# Edits to a minibinder against a DUF4440 domain-containing protein

The target was a DUF4440 domain-containing protein from Actinomycetes.

Target sequence: MADRAGDPAAEGGRAHTGRNEGIDDGEGTDGSEDVEQAVAAELRLLDPGVRTSPDLAAQLLHPDFSEVGRSGRRWGRASILAALPTMAGSTGQDRVRVDGMSGRSLAPGVVHLTYATEAAGVRARRSSLWVRDEGGAWRVLYHQGTPTRPHG

Starting binder sequence: MSDEELDRRAKELAREVGREVRLMRAPYGGIFLITKDRNGNVHFVAAEDDKEETLEKLRRVLKL

Structure prediction before any mutation:
């Protein structure tokens, strides 16, 4: 099961910047900011400190969270929270390296992220869907990792 | 190379192809170069200890 690294604290995107100038196409207030916030949240879920803290990890998971693992196994929110503290990438010994992180806003408050990781000799390409709730919190709804060869 | 020099050199690379790049500092200490492509995808290039390698990765994202 592939892991995430990072400690997301959004630099861009506190409830509007203090200025609206330069956002003429109407989309600029949320699109890039949403992507940055979702990436920060994804990186936070990869941080060993978060992964070993059920309270912190739970704040980042949507109530309906699900994941499909590399073996095709489906995981729900409860099972992921129980497994996270002992998964690869939750200790300093198995740090996850992130490569090729990219995000796209699909709609206000809906972001699709793709990236690759390498950890413990396993490389995987990953996809995450993040949703911002009505309170402004970002929660991952879906994650899938697919193992790949190191240079494929 | 300092973070400021990385930012300057990254902007020089992006300018070669008419694109924007900026440096983002994460609260946990990580640094990323961020650029948006013409399809609307936002790319994040993690700054590694080797800043030249970071710039090489940016070149690939920019298609240089």
């Amino acid at each position: 099961m592939a892991d995430r690294a990072g400690d997301p604290a959004a630099e861009g995107g506190r409830a509007h910047t203090g200025r609206n100038e330069g956002i003429d196409d109407g989309e600029g207030t949320d699109g890039s900011e949403d992507v940055e916030q979702a990436v920060a949240a994804e990186l936070r879920l990869l941080d060993p400190g978060v992964r070993t803290s059920p309270d912190l990890a739970a704040q980042l998971l949507h109530p309906d969270f699900s994941e499909v693992g590399r073996s095709g196994r489906r995981w729900g929110r409860a099972s992921i929270l129980a497994a996270l503290p002992t998964m690869a990438g939750s200790t300093g010994q198995d740090r996850v390296r992130v490569d090729g992180m990219s995000g796209r806003s699909l709609a206000p408050g809906v972001v699709h992220l793709t990236y690759a990781t390498e950890a413990a000799g396993v490389r995987a390409r990953r996809s995450s869907l993040w949703v911002r709730d009505e309170g402004g919190a970002w929660r991952v709804l879906y994650h899938q990792g697919t193992p790949t060869r190191p240079h494929g | 190379m300092s973070d400021e020099e990385l930012d300057r050199r990254a902007k020089e690379l992006a300018r070669e192809v008419g694109r924007e790049v900026r440096l983002m500092r994460a609260p946990y200490g990580g640094i990323f170069l961020i650029t948006k492509d013409r399809n609307g995808n936002v790319h994040f290039v993690a700054a590694e200890d080797d800043k030249e390698e970071t710039l090489e990765k940016l070149r690939r994202v920019l298609k240089l």

All structures and binding outcomes described here were computational predictions, and none was measured in an experiment.

## Trial 1

The starting sequence, the first working design, received F32→Y and F44→Q. Binder F32 had rested against target L43, while binder F44 had contacted target V35, E36, V39 and M101 and shared a backbone hydrogen bond with M101. The variant was expected to be a weaker binder. It could not be placed reliably on the target. Both edits brought polar groups to a largely nonpolar surface, but their effects could not be separated.

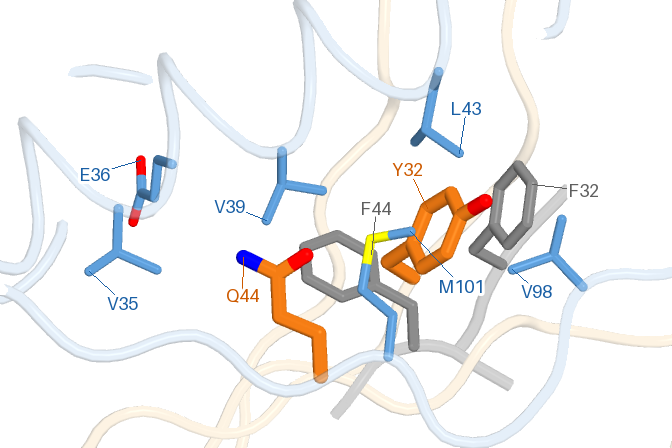
Binder edits F32→Y and F44→Q, with old side chains in gray, new ones in orange and target residues, including V35, V39, L43 and M101, in blue. These views use one predicted model apiece and draw its polar contacts as dashes; only those that persist from model to model count as bonds in the text.

## Trial 2

F32→D replaced the binder ring lying against target L43 with a short acidic side chain. A weaker binder was expected, and its position on the target was uncertain. Aspartate probably could neither cover the leucine nor be buried beside it without cost.

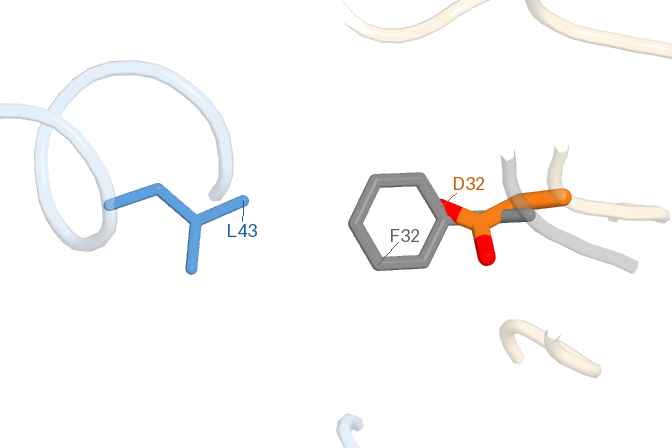
Binder edit F32→D beside target L43.

## Trial 3

Binder F44, which touched target V35, E36, V39 and M101, was changed alone by F44→R. This variant was also expected to bind more weakly, and no dependable complex emerged. Although arginine can pair with glutamate, its charge probably suited the surrounding valines and methionine poorly.

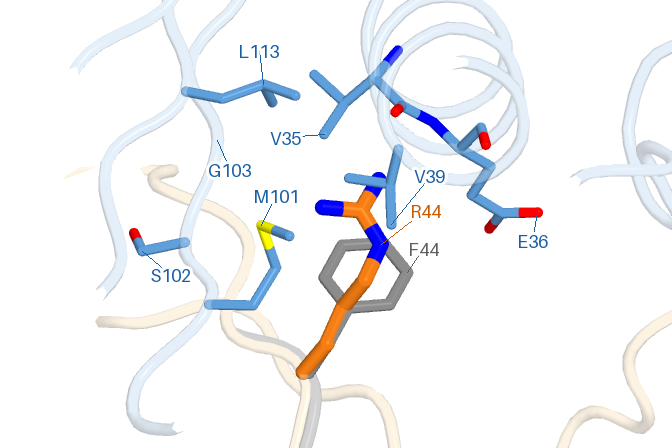
Binder edit F44→R, laid onto the earlier design's pose, near target V35, E36, V39 and M101.

## Trial 4

V42→N and F44→K altered one face of the binder's third strand. Binder V42 had touched target V35 and formed a backbone hydrogen bond with target G103, alongside the patch covered by binder F44. The result was expected to be a weaker binder, so the starting sequence remained the working design. The new contacts were unresolved. Both replacements could still form backbone hydrogen bonds in principle, suggesting that the strand also needed nonpolar side chains to hold it in place.

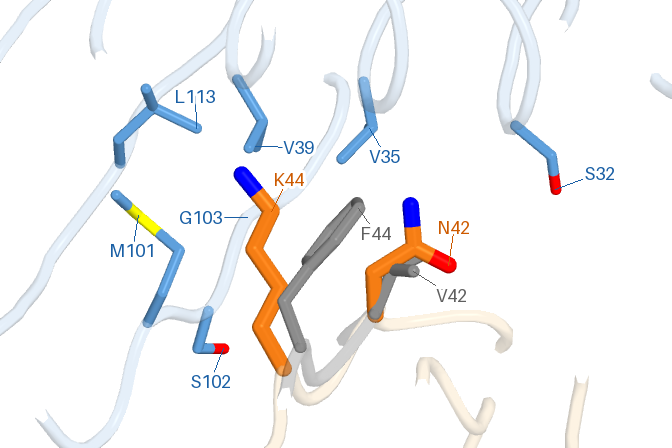
Binder edits V42→N and F44→K, laid onto the earlier design's pose, near target V35, V39, M101 and G103.

## Trial 5

N41→V was combined with E56→R. Binder N41, on the third strand, had grazed target S102, G103 and R104, whereas binder E56, on the second helix, had no persistent target contact. The pair was expected to give a stronger binder, and both edits entered the working design.

Neither new residue added contacts, but the binder shifted, bringing its I34 against target E36 and its H43 against target S102. Valine favors strand conformations and may have steadied the pairing strand, although neither edit was tested alone.

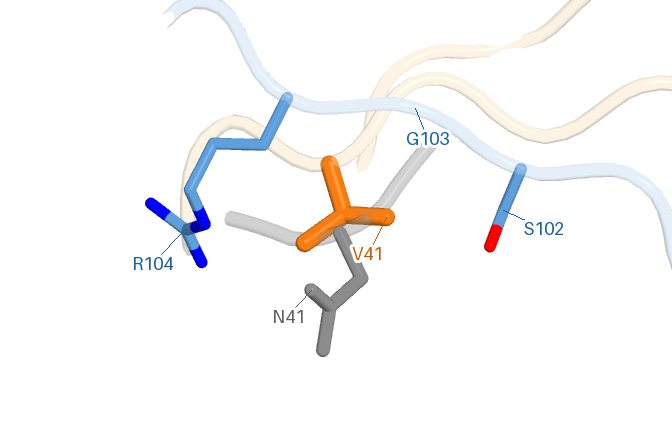
Binder edit N41→V near target S102, G103 and R104.

## Trial 6

R22→T and Y28→H were made together. Binder R22 had formed a salt bridge with target E36, and the binder's loop residue Y28 had lain against target R44 and D47. Expected binding was essentially unchanged, and neither edit was kept. Histidine preserved the loop contacts, while threonine had no lasting contact with the target. The salt bridge therefore seemed dispensable, at least in this combination.

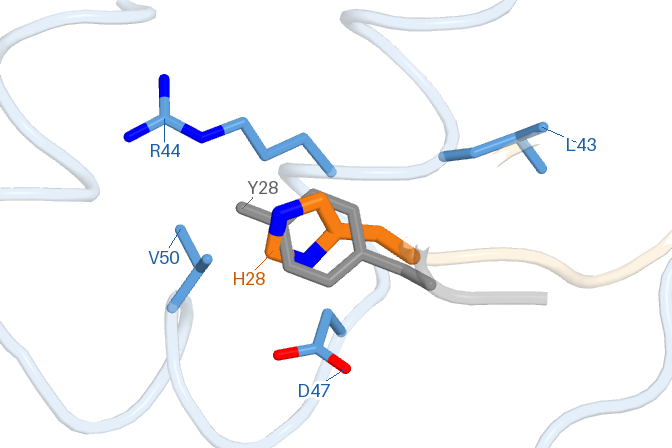
Binder edit Y28→H near target L43, R44, D47 and V50.

## Trial 7

F44→W enlarged the binder ring that sat among target V35, E36, V39 and M101. The variant was expected to be a much weaker binder. No reliable bound arrangement was found. Aromatic character alone appeared insufficient, perhaps because the larger indole did not fit while the neighboring backbones stayed paired.

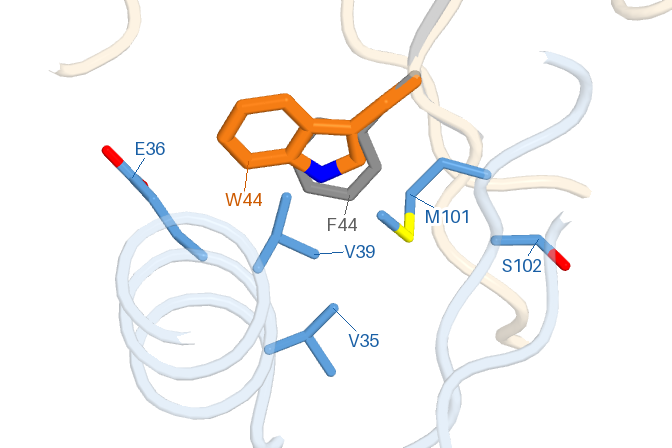
Binder edit F44→W among target V35, E36, V39 and M101.

## Trial 8

F44→Q, now made alone, put an amide where the binder's phenyl ring had met target V35, E36, V39 and M101. Expected binding fell sharply, and the binder's placement became uncertain. Together with the arginine and tryptophan variants, this suggested that the site selected for both nonpolar character and shape.

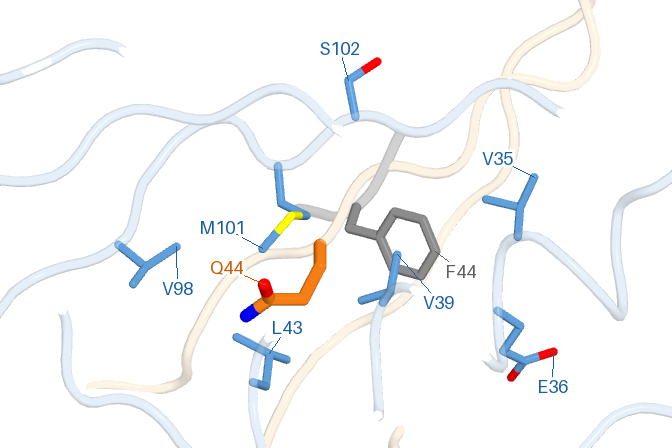
Binder edit F44→Q among target V35, E36, V39 and M101.

## Trial 9

On the binder's second strand, I34→Q replaced an isoleucine that had pressed against target E36. This variant was expected to be a much stronger binder and became the working design. The glutamine only brushed target S32 and E36, and the binder moved so that its M24 lay against E36. A polar side chain may have been a better neighbor for the target's carboxylate, though these light contacts did not explain the size of the gain.

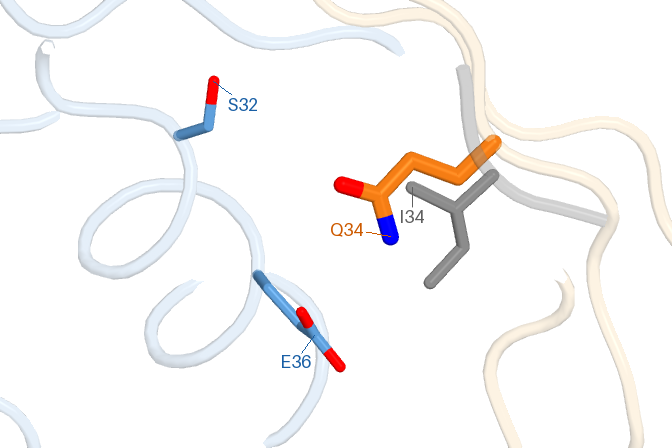
Binder edit I34→Q beside target S32 and E36.

## Trial 10

R22→L and Q34→Y changed the binder's salt-bridge partner for target E36 and the glutamine that lightly touched target S32 and E36. A far weaker binder was expected, with no trustworthy placement on the target. Because loss of the salt bridge had been tolerated in trial 6, crowding by tyrosine was a plausible cause. An effect of the leucine, or of the combination, could not be excluded.

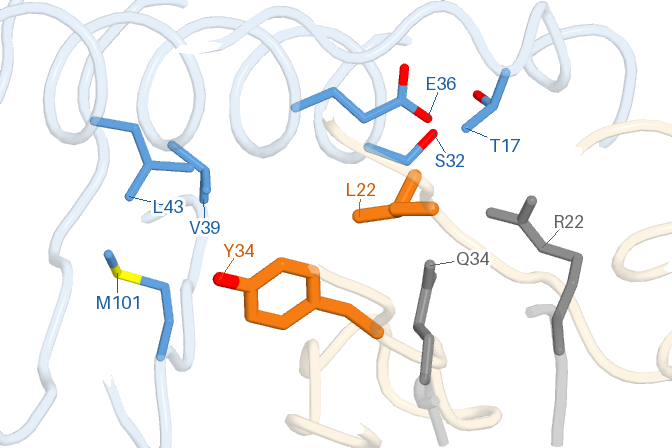
Binder edits R22→L and Q34→Y with target S32, E36, V39 and L43.

## Trial 11

Q34→V placed a small nonpolar side chain where the binder's glutamine had skimmed target S32 and E36. The edit was expected to make the binder weaker. Valine kept only a faint contact with E36, and elsewhere binder Y28 lost its packing against target D47. Both valine and isoleucine thus fared worse than glutamine, consistent with a preference for a flexible polar residue here.

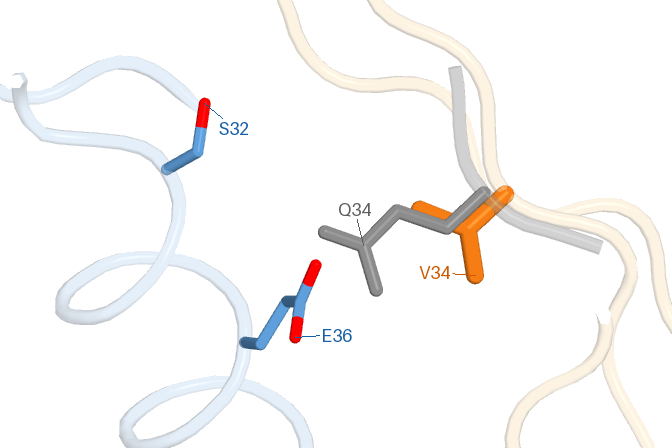
Binder edit Q34→V beside target S32 and E36.

## Trial 12

M24→Y was paired with A46→G. Binder M24 had rested on target E36, and binder A46 had made marginal contact with target V98. The variant was expected to be neither a stronger nor a weaker binder and was not carried forward. In a shifted complex, the tyrosine and binder Q34 both lay against target E36, while the glycine had no regular partner. The ring apparently could stand in for methionine, although the two edits might have offset each other.

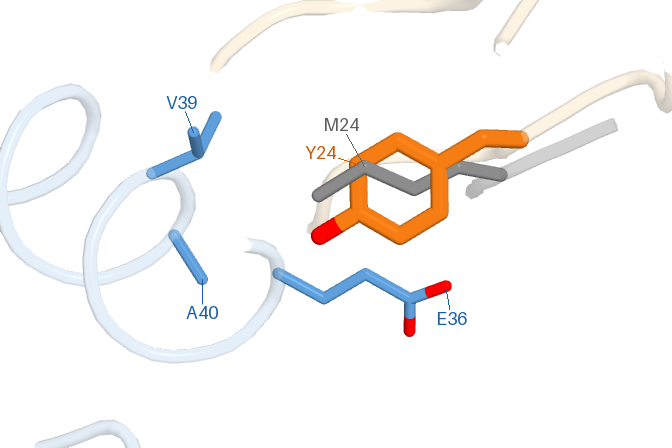
Binder edit M24→Y near target E36, V39 and A40.

## Trial 13

M24→H exchanged the same binder methionine, which lay against target E36, for a compact polar ring. This was expected to yield a weaker binder. Histidine scarcely reached E36, although the binder repositioned and its Q34 moved onto that residue. Histidine may have lacked the reach with which methionine and tyrosine covered the glutamate side chain.

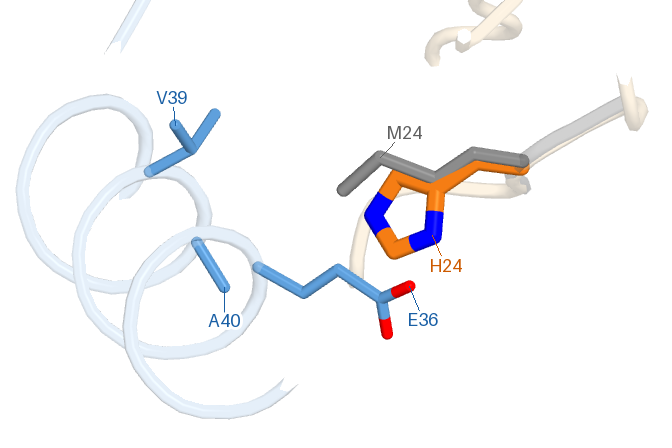
Binder edit M24→H near target E36, V39 and A40.

## Trial 14

Y28→H was combined with F44→L. Binder Y28 had contacted target R44 and D47, and binder F44 had covered target V35, E36, V39 and M101. The variant was expected to be a much weaker binder, and its contacts could not be assigned reliably. Since the histidine had been tolerated in trial 6, leucine was the likelier cause. Although nonpolar, it may not have filled the site as a flat phenyl ring did.

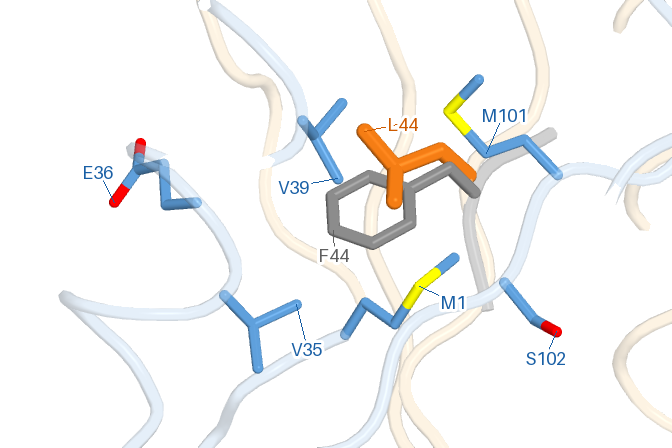
Binder edit F44→L among target V35, E36, V39 and M101.

## Trial 15

Y28→L removed the binder's aromatic ring from beside target R44 and D47. The variant was expected to bind about as well as the working design, which was retained. Leucine kept the D47 contact, and a shift brought binder P27 against target A40 and R44. The proline may have made up for the lost contact, so a ring did not appear essential at this loop position.

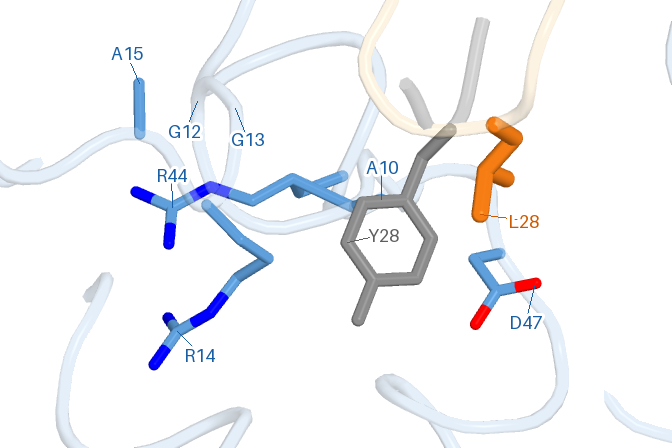
Binder edit Y28→L with target R14, A15, R44 and D47.

## Trial 16

A26→L and Y28→F were introduced together. Binder A26 had lightly touched target R14 and L43, and binder Y28 had lain against target R44 and D47. A much weaker binder was expected. In the altered complex, leucine contacted target A40 and L43, while phenylalanine met target L43 and R44 but no longer D47.

Because binder position 28 had tolerated other residues, the bulkier leucine may have pushed the binder out of a better arrangement. However, those tolerated residues had both kept the contact with target D47, so its loss was another possible cause.

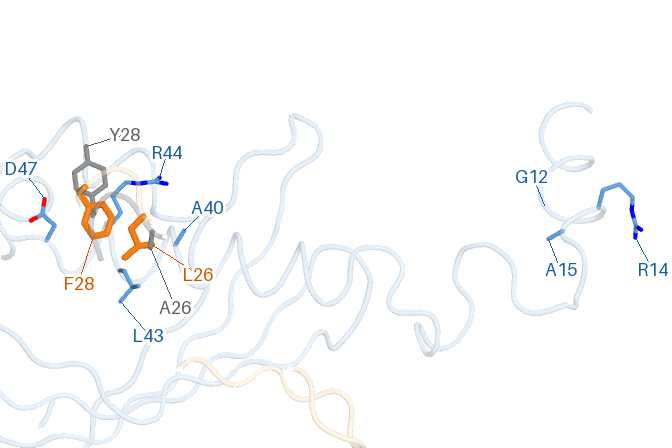
Binder edits A26→L and Y28→F with target R14, A40, L43, R44 and D47.

## Trial 17

G30→Y added a large side chain to the binder's second strand, where glycine had made no sustained target contact. The variant was expected to be a stronger binder and was adopted as the working design. The tyrosine lay against target L43, L46, R95 and V98 and formed a hydrogen bond to the backbone of target V96. As the complex adjusted, binder P27 met target A40 and R44, and binder Y28 traded target R44 for L46. The new residue probably covered an unused, largely nonpolar surface while its hydroxyl found a polar partner.

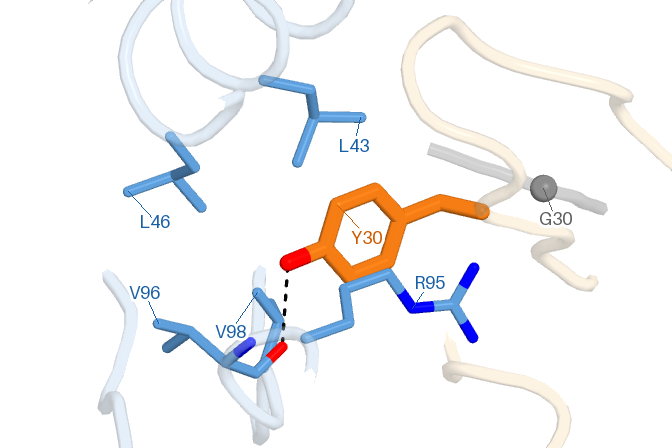
Binder edit G30→Y among target L43, L46, R95, V96 and V98.

## The best design and what the predictions favored

The best design carried G30→Y, I34→Q, N41→V and E56→R, and was expected to be a much stronger binder than the starting sequence.

Final binder sequence: MSDEELDRRAKELAREVGREVRLMRAPYGYIFLQTKDRNGVVHFVAAEDDKEETLRKLRRVLKL

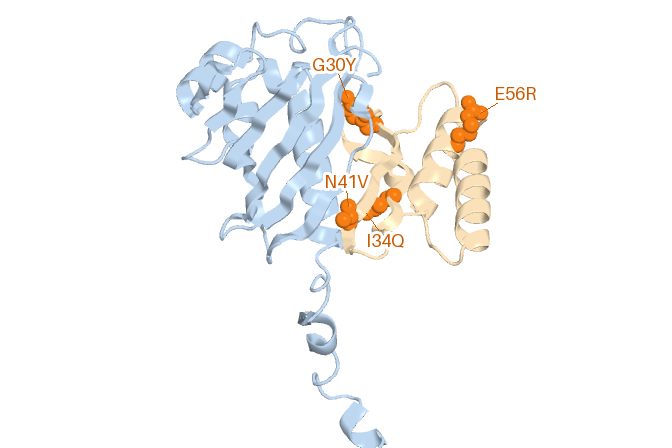
The whole final complex, with the target in pale blue, the binder in pale orange and side chains that differ from the start as orange spheres.

The predictions favored a binder that paired a strand with the target's backbone and covered the adjacent helix with nonpolar side chains. Binder V42 and F44 did both, forming hydrogen bonds with target G103 and M101, respectively, while covering the surface around target V35 and V39. Phenylalanine was preferred over every alternative tried at binder position 44. Binder F32 and Y30 extended the aromatic cover across target L43, L46 and V98, with the tyrosine adding a hydrogen bond.

Near target E36, the predictions favored glutamine at binder position 34 and a long side chain, methionine or possibly tyrosine, at position 24. Binder V41 and R56 were supported only as a pair. Binder position 28 was more permissive before Y30 was added, and the salt bridge from binder R22 appeared optional. Binder K36, E48 and K57 formed salt bridges with target D30, R97 and D99, respectively, but their contributions were not tested.

The predictions disfavored charge at binder positions 32 and 44, polar or differently sized replacements for F44, branched nonpolar residues at position 34 and histidine at position 24. Added bulk at binder positions 26 and 34 also looked unfavorable, although that evidence came only from paired edits.